Nanobody swaps against a GIY-YIG nuclease

A loop that mixes polar side chains, exposed backbone and nonpolar rings poses an awkward chemical problem. A binder must cover the nonpolar parts while replacing the hydrogen bonds that the polar parts made with water. Such a loop lay at the centre of the site on this target, a GIY-YIG nuclease from Alphaproteobacteria, and the binder was a nanobody. All structures were predicted, and each outcome came from comparing modelled interfaces, with nothing measured at the bench.

Target sequence: MSGGWVYIMTNRPDGTLYIGVTADLARRAFQHREPVGEGFTKRYGLRMLIWAEWHDSILLAIQREKTINHWRRSWKVALIVKNNPTWANLYGSLNI

Starting nanobody: QVQLVESGGGLVQAGGSLRLSCTASGRTLSSFSAAWFRQAPGKEREFLATVSSSGSTTYYMDSVKGRFTISRDKGKNTVYLQMDSLKPEDTAVYYCTAQDVSVLGLGYWGQGTQVTVSS

Structure prediction before any mutation:
């Protein structure tokens, strides 16, 4: 059973948020940071990985992503600040 | 484990300046990013500014940009918030937070320091 990541990208602290799902967080976060391709995150410059959560099933990750996507912005921000209060770009920790 | 202690708060006249300090004990902050929040009575906590672990990257919310400066002294485990051109609406408890960006996890929070700006 393949797992998956639910993750959140932004352009700046308390900025525009994108919630996504991927099986390979490091590769997906890299794609968001490079100017190649199309999509919402490229269009809005969403290059900072600011939150991530592992799920043992990709189906559970998809359910979680859909749930979070429907939250009020203040709830999404509270979720982020709980574990990343400095709004640090977490992409660097993936390359350890 | 890290303990953060803020200092430098107090009463100041509008237009004045204060410098807040946030000092860590237990571990060095060399791999930590840091930030300042504030909370006025009856309001939610407000993110103000952040500084990267190297000190080379900063970001400021519009409400404080140009008036507040975040900085750090990596050798002494201290993070600063220089607050200039203070206004009565800056009255709040100011909190320091720091997070080890090399590890996903909870950040550390200080207990806060009161800043009161009189008109």
């Amino acid at each position: 059973m393949s797992g998956g990541w639910v993750y959140i990208m932004t352009n700046r602290p308390d900025g525009t948020l994108y919630i996504g799902v991927t099986a390979d967080l490091a590769r997906r976060a890299f794609q968001h940071r490079e100017p190649v391709g199309e999509g919402f995150t490229k269009r809005y410059g969403l290059r900072m990985l600011i939150w991530a959560e592992w799920h043992d099933s990709i189906l559970l990750a998809i359910q979680r992503e859909k749930t979070i996507n429907h939250w009020r912005r203040s709830w999404k921000v509270a979720l982020i600040v709980k574990n990343n209060p400095t709004w640090a770009n977490l992409y660097g920790s993936l390359n350890i | 484990q890290v303990q953060l202690v803020e200092s430098g708060g107090g009463l100041v006249q509008a237009g004045g300046s204060l410098r807040l300090s946030c000092t860590a004990s237990g571990r060095t902050l060399s791999s930590f990013s840091a930030a300042w929040f504030r909370q006025a009575p009856g309001k939610e906590r407000e993110f103000l500014a952040t500084v990267s672990s190297s000190g080379s990257t900063t970001y400021y919310m519009d409400s404080v940009k140009g008036r507040f400066t975040i900085s750090r002294d990596k050798g002494k485990n201290t993070v600063y918030l220089q607050m200039d051109s203070l206004k009565p609406e800056d009255t709040a408890v100011y909190y320091c937070t720091a997070q080890d960006v090399s590890v996903l996890g909870l950040g550390y929070w200080g207990q806060g320091t009161q800043v009161t700006v009189s008109s």

Residues are numbered sequentially along each chain, without an antibody numbering scheme. In the starting model, the nanobody's binding loops (CDR1, CDR2 and CDR3) and framework met the target's V81 to L90 stretch and its R12 to D14 loop. Every swap below was in the nanobody and was made on the best design so far, which also served as the comparison.

Design 1. T97Q changed a CDR3 threonine that rested against the target's P85. Predicted affinity was far lower, and the swap was dropped. The variant could not be placed reliably on the target, so its contacts were unknown. The longer glutamine may have lacked room beside the proline ring.

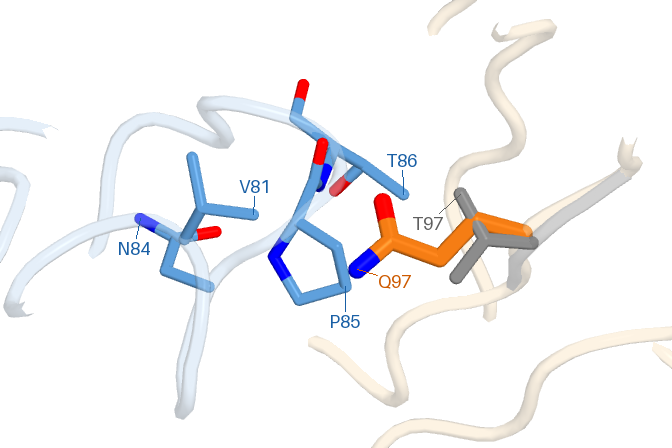
T97Q laid onto the earlier pose near target V81, N84, P85 and T86, with the old side chain gray, the new one orange and target residues blue. Each close-up shows one of several predicted models, with close polar atoms joined by dashes; the text follows the consensus of the predictions, so the two can differ.

Design 2. L106D replaced a CDR3 leucine that lay against the target's K82 and N83. Computed binding held level, and leucine stayed. The aspartate formed a salt bridge with K82 and a hydrogen bond to N83, which perhaps only repaid the lost packing and the cost of taking water from a charge.

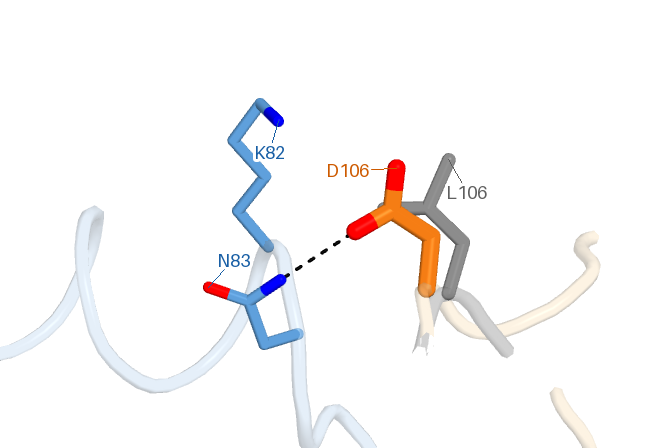
L106D beside target K82 and N83.

Design 3. S102G removed a CDR3 side chain that only grazed the target's S93 and I96. The design ranked about the same and was not kept. Glycine still brushed S93, and the serine had apparently contributed little.

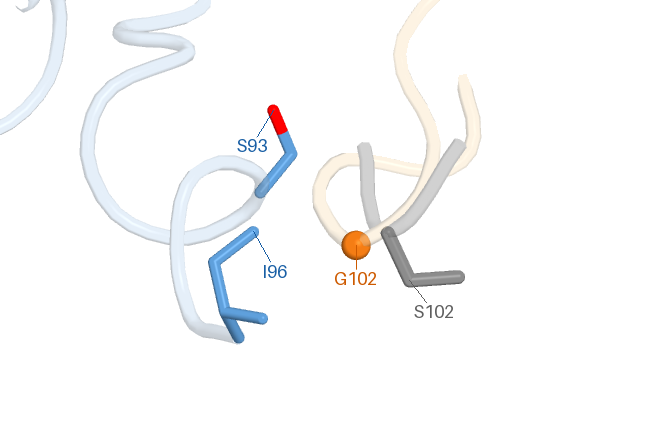
S102G near target S93 and I96.

Design 4. G107V added a side chain in CDR3, where glycine had made faint contact with the target's N83 and P85. Computed binding went up, making this the best design so far. Valine packed against both residues, and the nanobody's Q99 traded a hydrogen bond to the backbone of target N83 for one to that of T86. A compact nonpolar group probably filled unused space beside the proline.

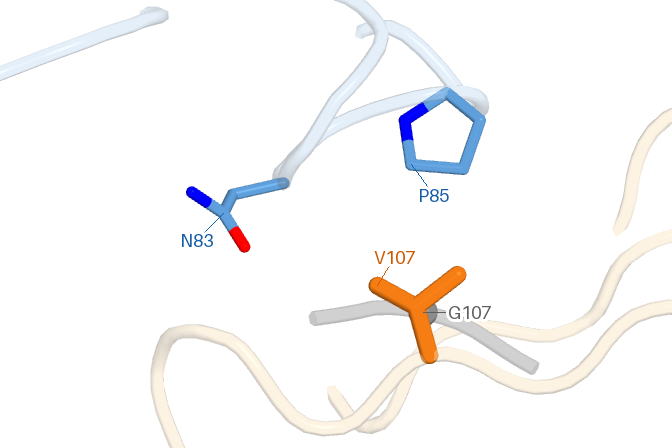
G107V against target N83 and P85.

Design 5. T28S+F32L altered two CDR1 residues, neither in steady contact with the target. The pair was predicted to strengthen binding, and both swaps were carried forward. Neither new residue made steady contact either, although the nanobody's V101 now packed on the target's A88. The loops may have settled differently, but the contacts did not establish a cause or single out either swap.

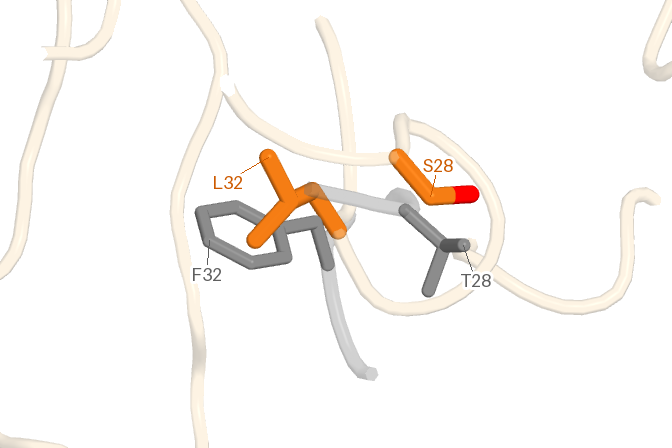
T28S+F32L, with no target residue close enough to draw.

Design 6. S56G changed a CDR2 serine that had no lasting contact with the target. Predicted affinity was essentially unchanged, so serine remained. Glycine also stayed clear of the target, consistent with a position outside the interface.

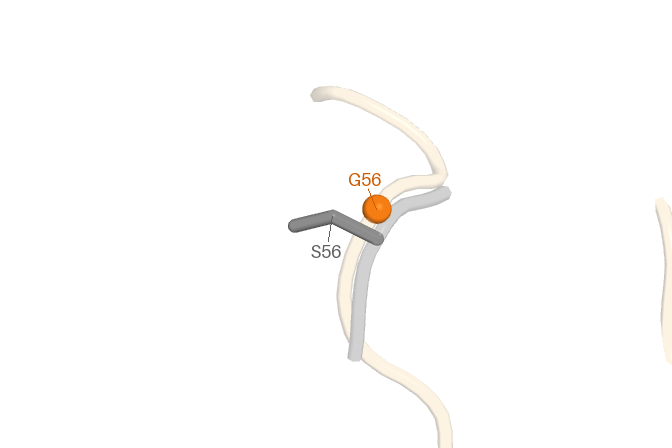
S56G, with no target residue within drawing range.

Design 7. A34S added a hydroxyl to a CDR1 alanine at the fringe of the target's T86. The ranking hardly moved, and the swap was set aside. Serine made the same slight contact, apparently finding no partner on the target for its hydroxyl.

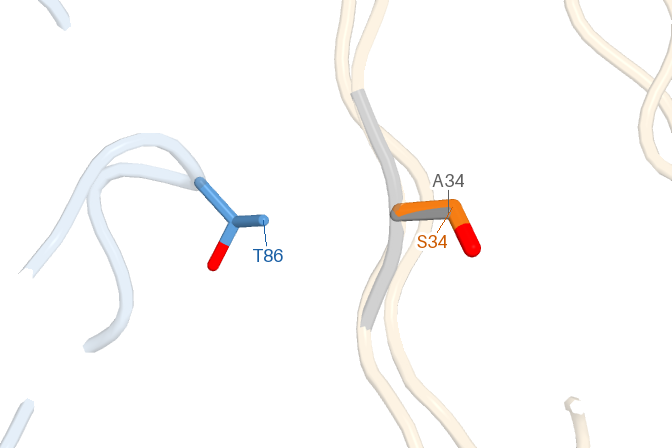
A34S near target T86.

Design 8. Y59W+V107M changed two contacts. In CDR2, Y59 had hydrogen-bonded to the target's R12 and packed on R12 and P13, while V107 had covered the target's N83 and P85. Computed binding fell sharply, and neither swap survived. Both new residues packed on the same partners, but tryptophan lacked the bond to R12. That loss or a poor fit of either larger side chain could have been responsible.

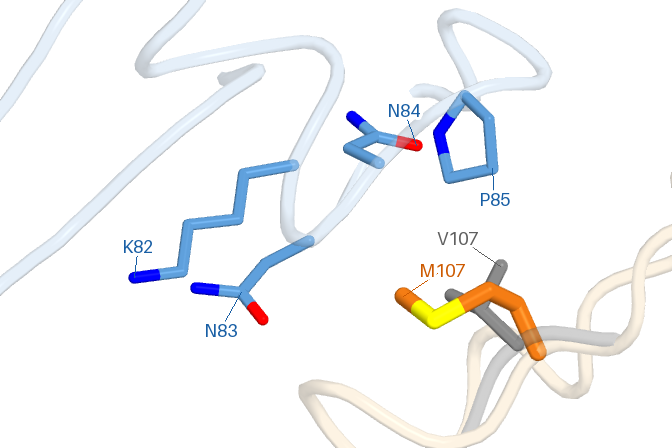
V107M beside target K82, N83, N84 and P85.

Design 9. A34S+T50Q paired the swap at A34, which skimmed the target's T86, with one at CDR2's T50, which hydrogen-bonded to the backbone of T86. This design ranked worse and was discarded. Serine still skimmed T86, and glutamine retained the backbone bond. Since A34S alone had been neutral, T50Q was the likelier cause, perhaps because a longer, more flexible side chain paid more to make the same bond.

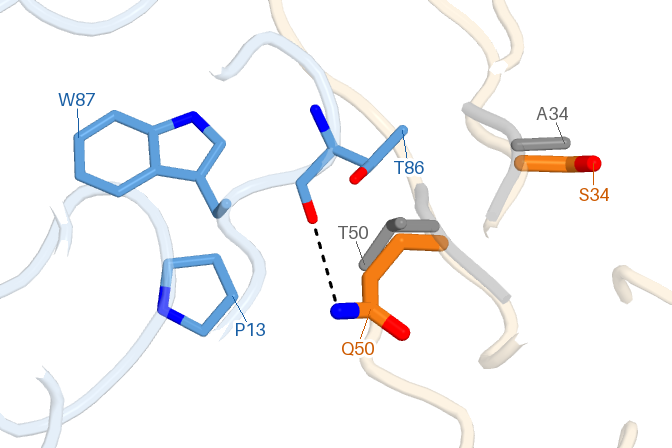
A34S+T50Q near target P13, T86 and W87.

Design 10. T97I returned to the threonine lying on the target's P85. The swap was predicted to weaken binding, so threonine stayed. Isoleucine still packed on P85. With both a larger polar residue and a larger nonpolar one faring worse here, limited space seemed a plausible explanation.

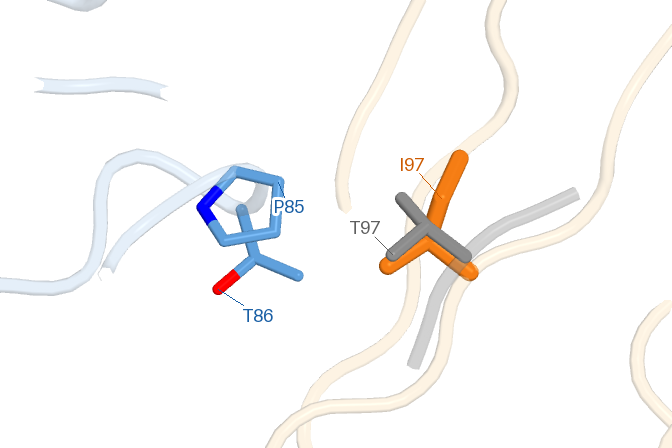
T97I beside target P85 and T86.

Design 11. A34H+Q99M changed A34, at the edge of the target's T86, and CDR3's Q99, which packed on and hydrogen-bonded to the target's N84 and T86. Predicted affinity stayed about level, and the pair was not adopted. Histidine scarcely met T86, and methionine kept only the packing on N84. The nanobody's V101 left target A88, while its L104 gained contact with target W51, A52 and N83. New packing may have offset the lost hydrogen bonds.

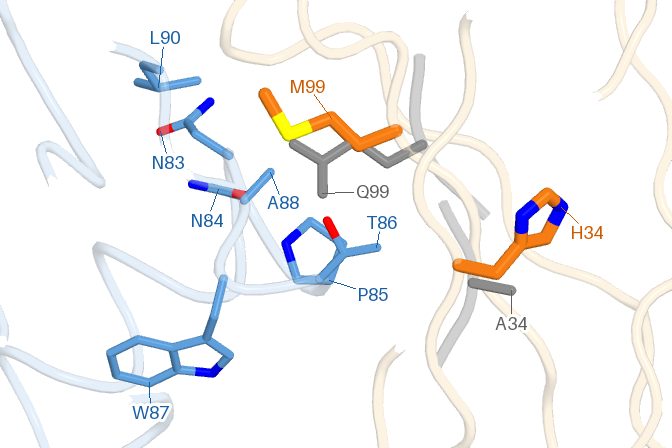
A34H+Q99M near target N83 through A88 and L90.

Design 12. S33T+T97H replaced CDR1's S33, which packed on and hydrogen-bonded to the target's T86, along with the threonine on target P85. The design ranked far worse and was dropped. No trustworthy binding pose emerged. Histidine fitted the pattern of larger residues faring poorly at 97, though S33T could have contributed.

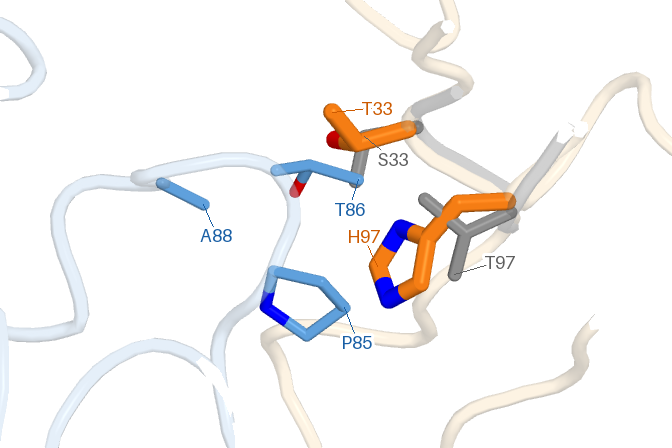
S33T+T97H laid onto the earlier pose near target P85, T86 and A88.

Design 13. S33A+V101Y changed the serine bonded to the target's T86 and a CDR3 valine that packed on target A88 and made a backbone hydrogen bond to target S93. Computed binding went down, and both swaps were left behind. Alanine still packed on T86 but lost its hydrogen bond. Tyrosine bonded to T86 and packed on A88, without the link to S93, and the nanobody's W109 gained contact with target V81. The new contacts apparently did not make up for the losses, but neither swap could be blamed alone.

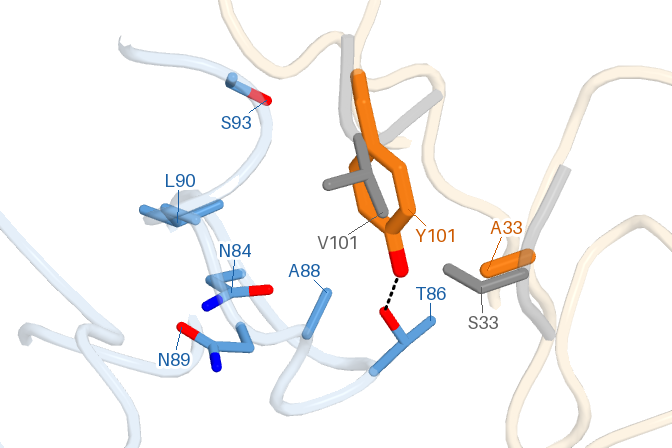
S33A+V101Y near target N84, T86, A88, N89, L90 and S93.

Design 14. A34P substituted proline for the alanine that lightly touched the target's T86. Predicted affinity was much lower, and alanine was retained. The model found no dependable pose. Serine had been tolerated here, as had histidine in a pair, so the trouble probably lay in the backbone, which proline constrains and deprives of a hydrogen-bond donor.

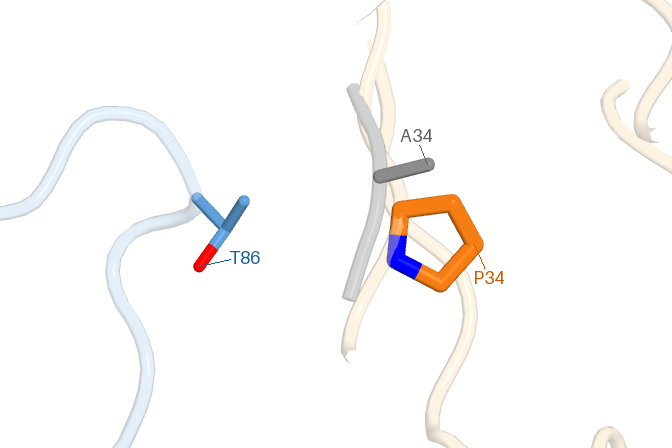
A34P near target T86.

Design 15. V101A+V107I changed the valine that met the target's A88 and S93 and the one covering target N83 and P85. There was no clear change in computed binding, and both valines stayed. Alanine only brushed its neighbours, while isoleucine preserved the packing on N83 and P85. The nanobody's Q99 also gained contact with target P85, and its V103 with target A52, so small gains and losses may have cancelled.

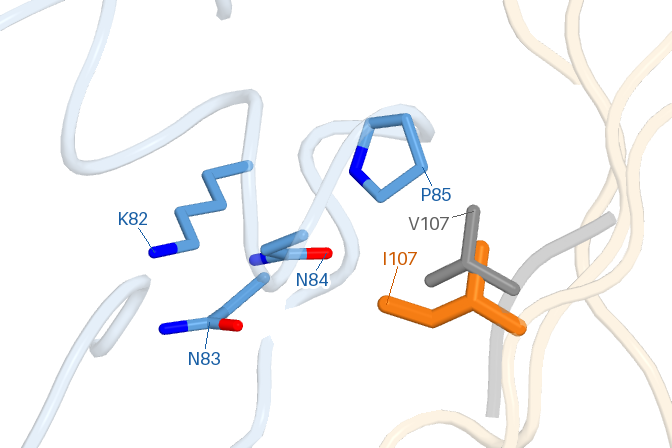
V107I beside target K82, N83, N84 and P85.

Design 16. S33N replaced the serine that packed on and hydrogen-bonded to the target's T86. It ranked on a par with the best design so far and was not kept. Asparagine made both contacts, suggesting that either small polar residue could serve.

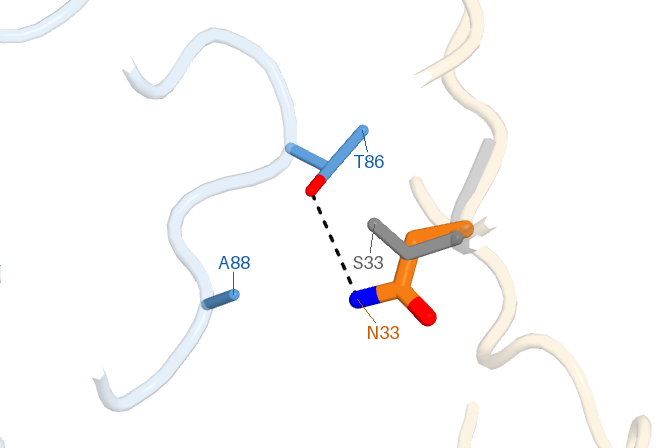
S33N near target T86 and A88.

Design 17. V103L lengthened a CDR3 valine that had no steady hold on the target. Predicted affinity was higher, and the swap was kept. Leucine packed on the target's W5, A52, L90 and L94, although the nanobody's V101 lost its backbone bond to target S93. The extra reach probably let it bury a nonpolar patch that valine could not reliably touch.

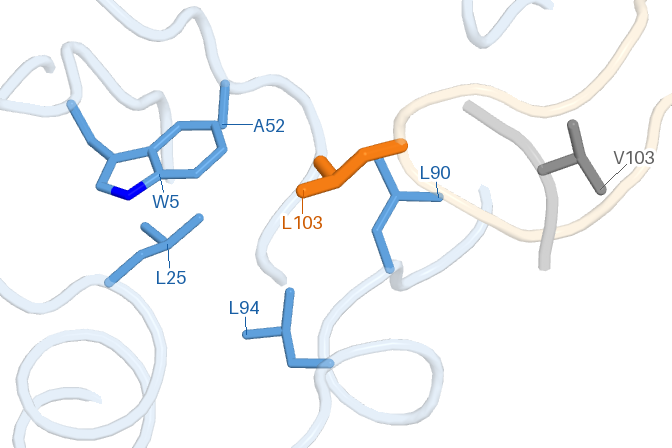
V103L, with the old binder laid onto the new pose, near target W5, L25, A52, L90 and L94.

Design 17 was the best overall. It carried T28S+F32L+V103L+G107V, had a confidently modelled interface and ranked far better than the starting nanobody.

Final nanobody: QVQLVESGGGLVQAGGSLRLSCTASGRSLSSLSAAWFRQAPGKEREFLATVSSSGSTTYYMDSVKGRFTISRDKGKNTVYLQMDSLKPEDTAVYYCTAQDVSLLGLVYWGQGTQVTVSS

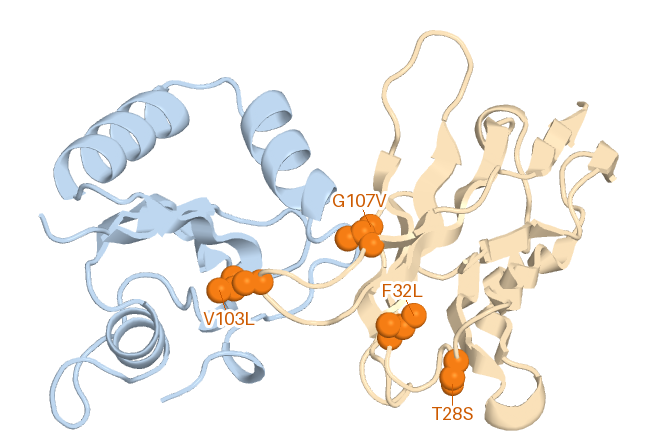
The final complex, with the target pale blue, the nanobody pale orange and side chains that differ from the start as orange spheres.

The predictions favored close cover of the target's P85 and polar partners for its T86. Around P85, that meant threonine at nanobody position 97 and a compact nonpolar residue such as valine at 107, alongside the untested framework aromatics F37 and W109. T86 was served by serine or asparagine at 33, threonine at 50 and glutamine at 99, though that glutamine's bonds appeared replaceable by packing elsewhere. Nanobody F47 and Y59 covered target P13, and leucine at 103 was favored for the nonpolar patch of target W5, A52, L90 and L94. The CDR1 pair S28 and L32 helped without steady contact.

The predictions argued against larger residues at 97, proline at 34, probably glutamine at 50, and the combinations Y59W+V107M and S33A+V101Y. A salt bridge to target K82 brought no computed gain, whereas both single swaps that improved the ranking added modest nonpolar bulk where contact had been faint or unsteady.